# Minibinder variants against an EthD family reductase

An arginine sat on a loop of the target, an EthD family reductase, beside a surface of methionine-bearing helix and nonpolar strand residues. A helical minibinder of 77 residues was modelled against this site. All structures were computed, and every binding change reflected a prediction about the interface rather than a measurement.

Target sequence: MTVSLQVIYPISEGTHFDYDYYLGTHMPLVSTHMGPHIEQTLVTRGVAGGPDTPPAYYAVATMVFADKAAMGAAMQGSGPVMKDVVNFTDVRPQVLIGDVIA

Starting binder: SKFLEALFEYLKAVARQAYKENPDLPVSKLAEILFDIVQDLIKKNDFSAEEYMAMFLTMLIAAFIVKEEHDARRAAQ

Each variant was built on the baseline, the best design up to that point, and compared with it. All edits were to the binder.

## Methionine 53 to valine

Met53, on the binder's third helix, lay against target Leu5, Met75 and Val95. Flagging the edit to valine: predicted tighter than the start, it became the baseline. Valine kept those partners and added target Ile97, while binder Glu50 gained a salt bridge to target Lys68. A compact side chain may have let the helix settle closer.

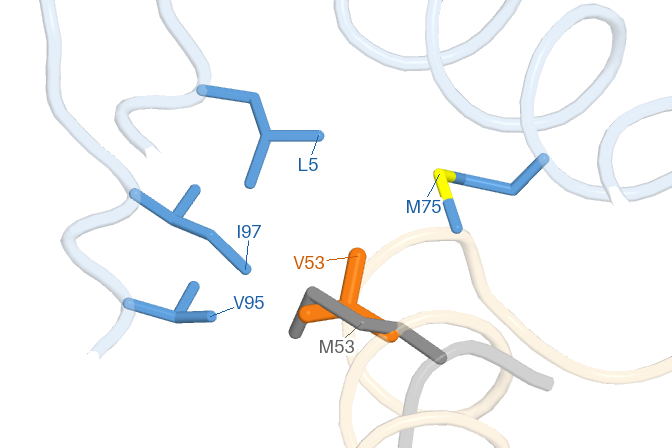
Methionine 53 (gray) to valine (orange), with target Leu5, Met75, Val95 and Ile97 in blue. In every panel, a dashed line is a polar contact in that particular model; the description keeps to bonds found in a majority of the models.

## Valine 38 to isoleucine

Binder Val38, on the second helix, had no lasting contact with the target. Here was the deal with isoleucine: predicted binding stayed about the same, and valine remained. The extra carbon still reached no target residue.

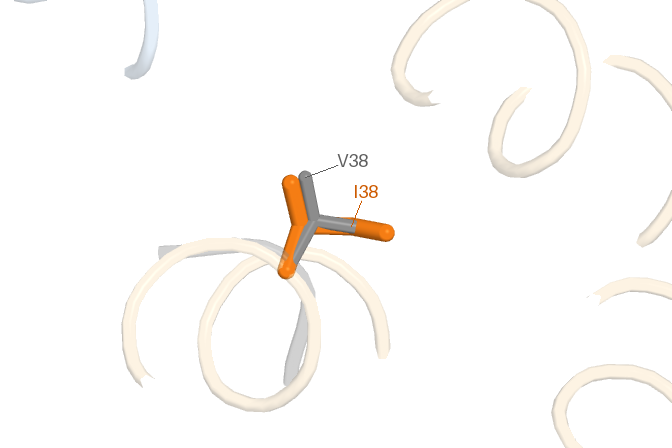
Valine 38 to isoleucine, with no target residue near enough to draw.

## Isoleucine 61 to aspartate

Binder Ile61, on the third helix, had no regular partner on the target. Note that aspartate was expected to strengthen the complex, and it was carried forward. It formed a salt bridge with target Arg92. That charge pairing apparently outweighed the contacts lost between binder Ala49 and target Met71, and between binder Val53 and target Leu5 and Ile97.

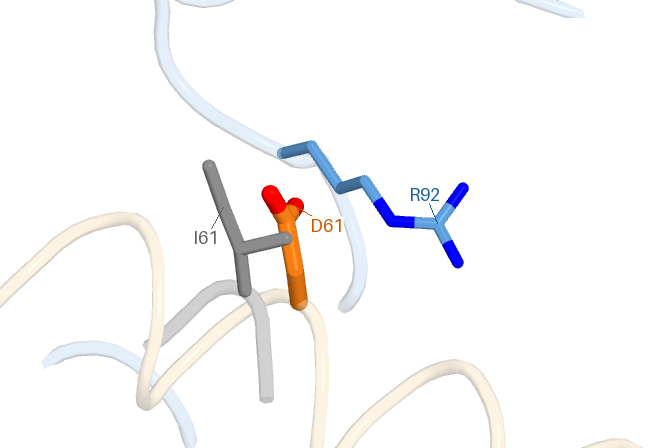
Isoleucine 61 to aspartate, with target Arg92.

## Glutamate 50 to arginine

Binder Glu50, early in the third helix, rested on target Ile97. I'd call arginine a predicted loser here, and glutamate stayed. The Ile97 contact survived, so packing did not explain the result. A positive charge near target Lys68 may have been unwelcome on this particular baseline.

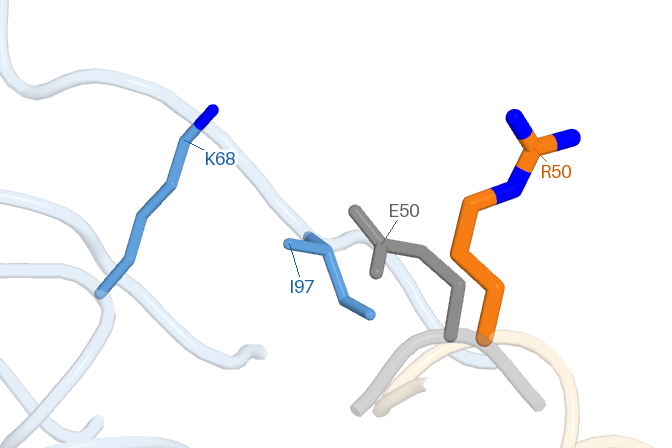
Glutamate 50 to arginine, with target Lys68 and Ile97.

## Valine 27 to phenylalanine and glutamate 32 to tyrosine

On the binder's second helix, Val27 touched target Val86 and Glu32 touched target Lys83. The aromatic pair was flagged as probably indistinguishable from the baseline in predicted binding, and neither edit was kept. Both contacts persisted, and Tyr32 hydrogen-bonded to target Asn87, but binder Phe64 lost target Val86. Gain and loss may have cancelled.

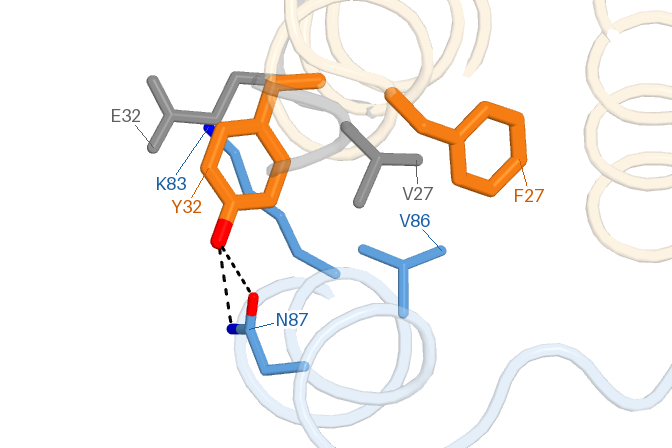
Valine 27 to phenylalanine and glutamate 32 to tyrosine, with target Lys83, Val86 and Asn87.

## Glutamate 50 to tryptophan and phenylalanine 56 to isoleucine

Binder Glu50 met target Ile97, while binder Phe56, midway along the third helix, met target Met82. The verdict on tryptophan and isoleucine together was worse predicted binding, so both were dropped. Each new side chain kept its predecessor's partner, leaving the cause unclear and the blame unassigned.

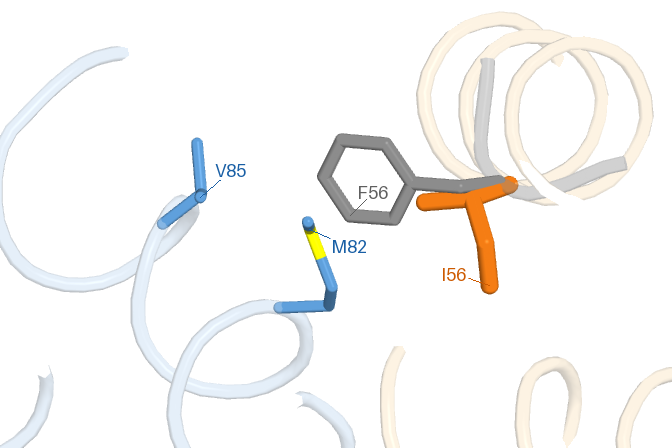
Phenylalanine 56 to isoleucine, with target Met82 and Val85.

## Isoleucine 65 to glutamate

Binder Ile65, farther along the third helix, made no consistent target contact in this baseline. Glutamate was expected to leave the complex essentially unchanged and was not adopted. It found no stable partner either, despite having target Arg92 nearby.

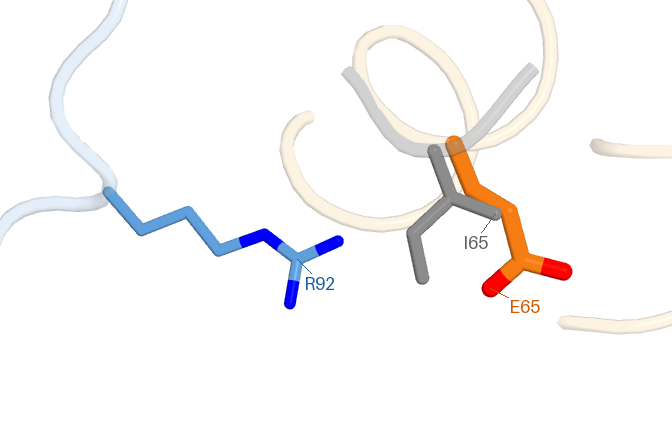
Isoleucine 65 to glutamate, with target Arg92.

## Tyrosine 52 to methionine

Binder Tyr52, on the third helix, leaned on the target's helical Met75 and Gln76. I'd call methionine a winner for predicted binding, and it joined the baseline. It held both contacts and added target Gly72, while binder Ala49 regained target Met71 and binder Phe56 reached target Met75. A flexible chain probably fitted the space over the glycine better than a rigid ring.

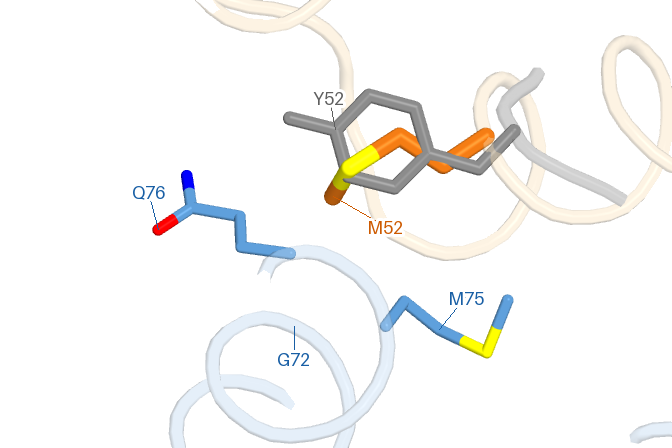
Tyrosine 52 to methionine, with target Gly72, Met75 and Gln76.

## Phenylalanine 56 to valine

Binder Phe56 now spanned target Met75, Gly79 and Met82. Flagging valine: it was predicted to bind far more loosely and was discarded. Only the Met82 contact remained. Lost packing with nothing gained elsewhere may have contributed, as may the poor fit of a beta-branched residue at this point in the helix.

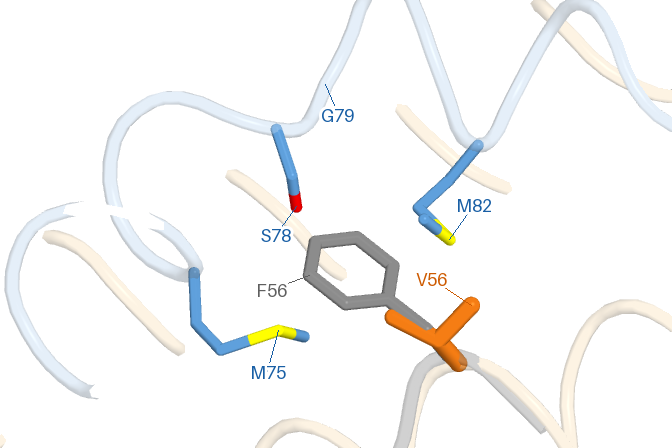
Phenylalanine 56 to valine, with target Met75, Ser78, Gly79 and Met82.

## Leucine 60 to methionine

Binder Leu60, on the third helix, nestled against target Val85 and Pro93. Here was the deal with methionine: modelled binding was worse, so leucine stayed. Methionine retained Val85 but lost Pro93, suggesting that leucine's forked tip better bridged the target's helix and loop.

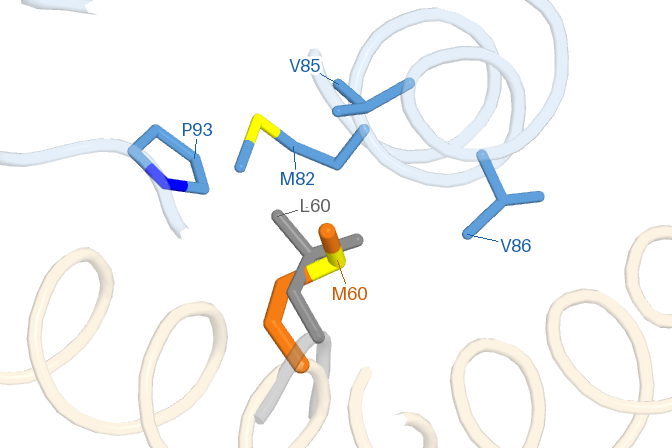
Leucine 60 to methionine, with target Met82, Val85, Val86 and Pro93.

## Phenylalanine 64 to threonine

Binder Phe64, on the third helix, covered target Val86, Asp90 and Arg92. Note that threonine was expected to weaken the complex, and it was set aside. Apparently too short, it held none of those contacts. Binder Leu57 traded target Val95 for Arg92, and binder Leu60 lost target Val85. A new contact from binder Phe35 to target Met82 and a salt bridge from binder Asp36 to target Lys83 did not compensate.

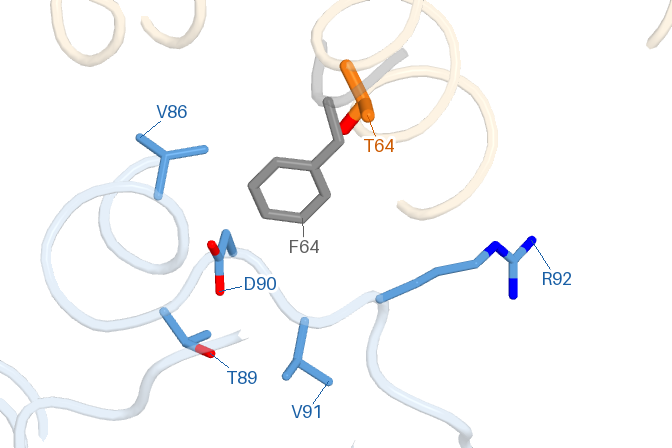
Phenylalanine 64 to threonine, with target Val86, Thr89, Asp90, Val91 and Arg92.

## Glutamate 50 to histidine and leucine 60 to aspartate

Binder Glu50 formed a salt bridge with target Lys68 and touched Ile97, while binder Leu60 sat on target Val85 and Pro93. I'd call histidine plus aspartate a heavy loser in the prediction, and neither was kept. His50 retained only Ile97, and Asp60 merely grazed target Arg92 and Pro93. Binder Phe56 also lost target Gly79, and binder Phe64 lost target Val86 and Asp90. A charge on a nonpolar patch was a plausible cause, though neither edit was tested alone.

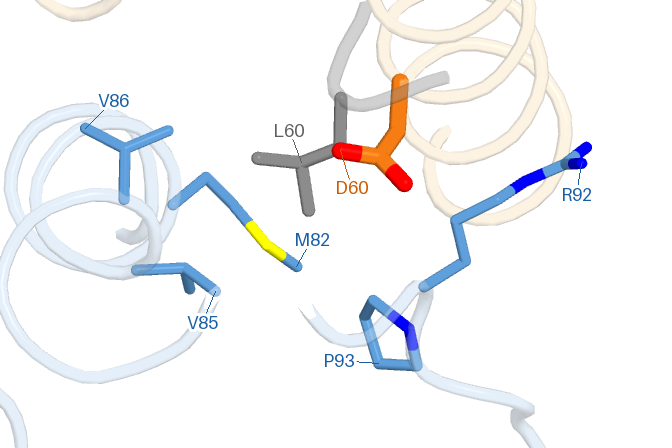
Leucine 60 to aspartate, with target Met82, Val85, Val86, Arg92 and Pro93.

## Phenylalanine 35 to asparagine

Binder Phe35, on the second helix, lay across target Gly79, Pro80 and Lys83. Asparagine was flagged as far tighter in predicted binding and entered the baseline. It still touched Gly79 and Lys83, and it hydrogen-bonded to the Gly79 backbone. Binder Gln39 also reached target Gly79, and binder Met59 reached target Met82. Glycine leaves its backbone accessible, which probably suited a small polar partner and let the helices draw together.

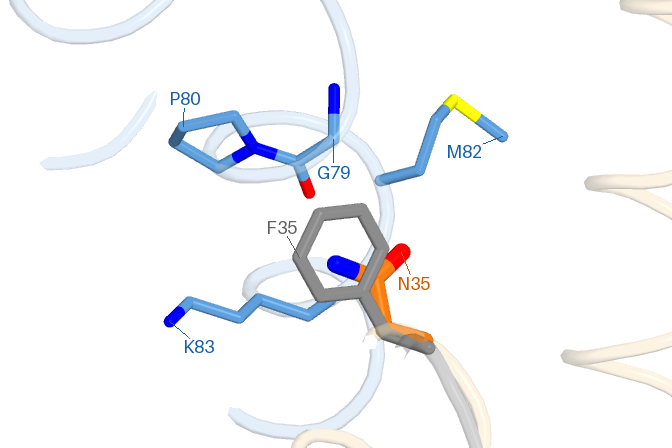
Phenylalanine 35 to asparagine, with target Gly79, Pro80, Met82 and Lys83.

## Glutamine 39 to glutamate and leucine 57 to glutamine

Binder Gln39, on the second helix, touched target Gly79, and binder Leu57, on the third, touched target Val95. The upshot of the two edits was about the same predicted binding, so the baseline stood. Both contacts held, and Gln57 added a hydrogen bond to the backbone of target Pro93. That bond may only have repaid the cost of removing water from the amide.

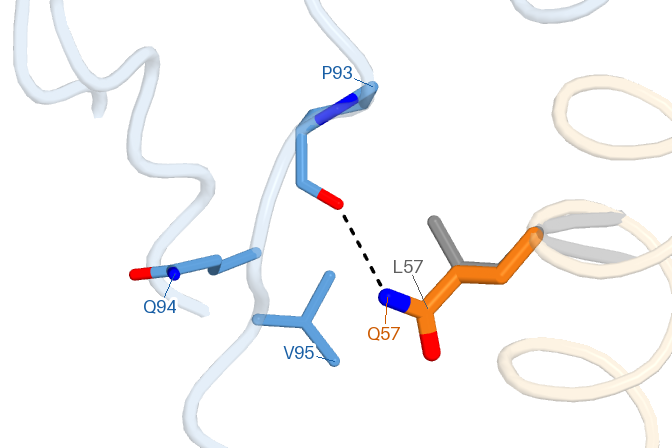
Leucine 57 to glutamine, with target Pro93, Gln94 and Val95.

## Valine 53 to tyrosine

Binder Val53 fitted among target Met75, Val95 and Ile97. Tyrosine was expected to weaken the complex, and valine remained. The ring gained target Leu5 and Met82 but lost Ile97, while binder Leu57 picked up target Pro93. Like the original methionine, tyrosine may have been too bulky for close seating against the strand.

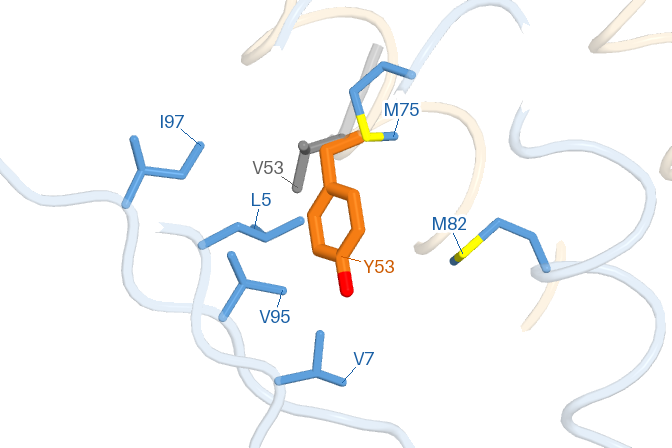
Valine 53 to tyrosine, with target Leu5, Val7, Met75, Met82, Val95 and Ile97.

## Phenylalanine 56 to glycine and isoleucine 65 to threonine

Binder Phe56 covered target Met75, Gly79 and Met82, whereas binder Ile65 still lacked a regular partner. I'd call glycine plus threonine a predicted winner, and both were carried forward. Gly56 only brushed Met82, but Thr65 hydrogen-bonded to target Arg92. Binder Leu57 gained target Pro93, and binder Asn35 lost its packing against target Gly79.

The ring at 56 was therefore dispensable in this combination, despite the result with valine. The new hydrogen bond may have covered its loss, or glycine may have allowed a fit that branched side chains obstructed. Neither edit could be credited alone.

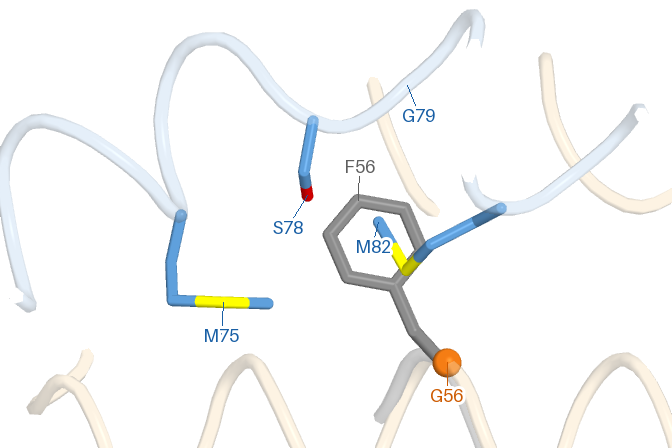
Phenylalanine 56 to glycine, with target Met75, Ser78, Gly79 and Met82.

## Alanine 31 to isoleucine and phenylalanine 64 to tyrosine

Binder Ala31, on the second helix, touched target Lys83 and Val86, while binder Phe64 lay over target Val86 and the loop from Thr89 to Arg92. Flagging isoleucine with tyrosine: the pair was predicted looser and was dropped. Ile31 kept both partners, and binder Leu60 gained target Met82. Tyr64 hydrogen-bonded to the Thr89 backbone but lost Val86 and Val91. Its hydroxyl may have pulled the ring off those valines, although crowding by Ile31 was also possible.

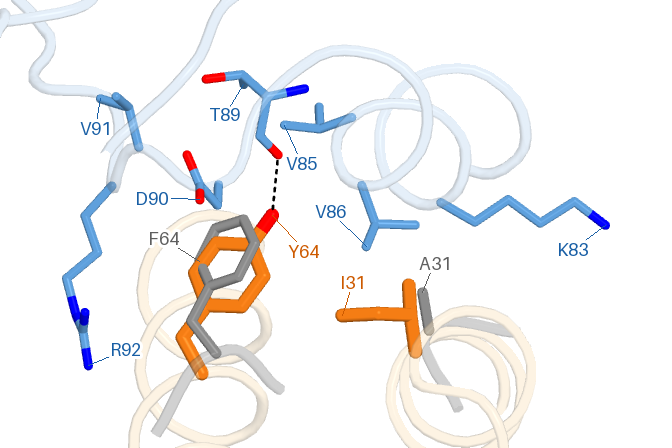
Alanine 31 to isoleucine and phenylalanine 64 to tyrosine, with target Lys83, Val85, Val86 and Thr89 through Arg92.

## Glutamate 50 to arginine on a later baseline

Binder Glu50 now both paired with target Lys68 and rested on Ile97. Here was the deal with arginine this time: computed binding was about the same, and glutamate stayed. Arginine kept Ile97 while placing its positive charge close to Lys68. The earlier penalty thus seemed to depend on the surrounding design, in a way the contacts did not explain.

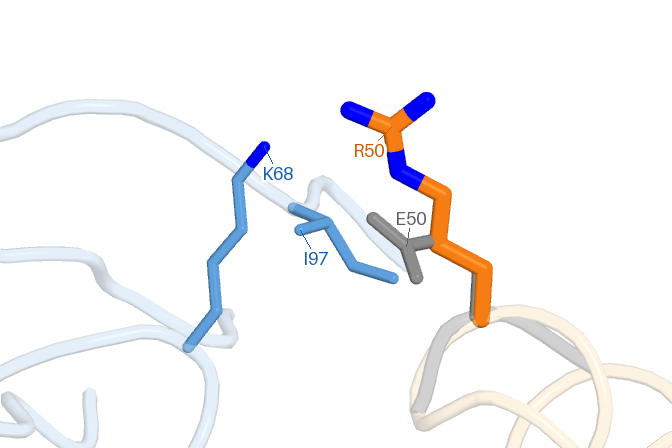
Glutamate 50 to arginine, with target Lys68 and Ile97.

## Glutamate 50 to isoleucine

Binder Glu50 again began with its contacts to target Lys68 and Ile97. Note that isoleucine was expected to leave the complex about as stable, and it was not adopted. It touched Ile97 alone, suggesting that the salt bridge contributed little on this baseline.

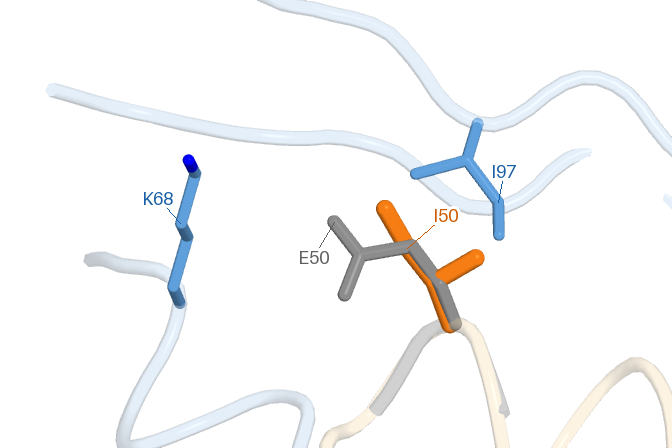
Glutamate 50 to isoleucine, with target Lys68 and Ile97.

## The best design and what the target favored

The best design was the variant that introduced glycine 56 and threonine 65, and it also carried Asn35, Met52, Val53 and Asp61. It was predicted to bind far better than the start, with a confidently modelled interface.

Final binder: SKFLEALFEYLKAVARQAYKENPDLPVSKLAEILNDIVQDLIKKNDFSAEEMVAMGLTMLDAAFTVKEEHDARRAAQ

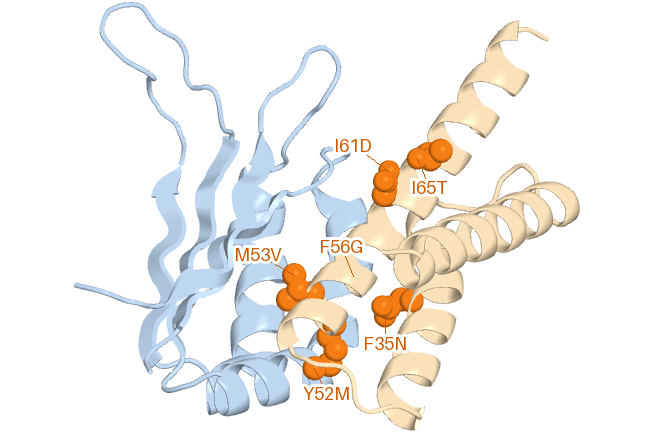
The final complex, with the target pale blue, the binder pale orange and side chains that differ from the start as orange spheres.

The predictions favored a closely fitted nonpolar face on the binder's third helix. That meant flexible Met52 over target Gly72 and Met75, compact Val53 against target Leu5, Val95 and Ile97, Leu60 across target Val85 and Pro93, and the Phe64 ring over target Val86 and the adjoining loop.

Around that face, they favored specific polar partners. Binder Asn35, bonded to the backbone of target Gly79, brought the largest predicted gain. Target Arg92 took salt bridges from binder Asp61 and Glu68 and a hydrogen bond from binder Thr65, whose benefit was seen only alongside Gly56. Binder position 50 tolerated acidic, basic or nonpolar residues in the final design.

On the binder, the predictions argued against bulky residues at 53, valine at 56, methionine at 60 and threonine at 64. Isoleucine at 56, aspartate at 60 and tyrosine at 64 also deserved caution, although each fared worse only as part of a pair.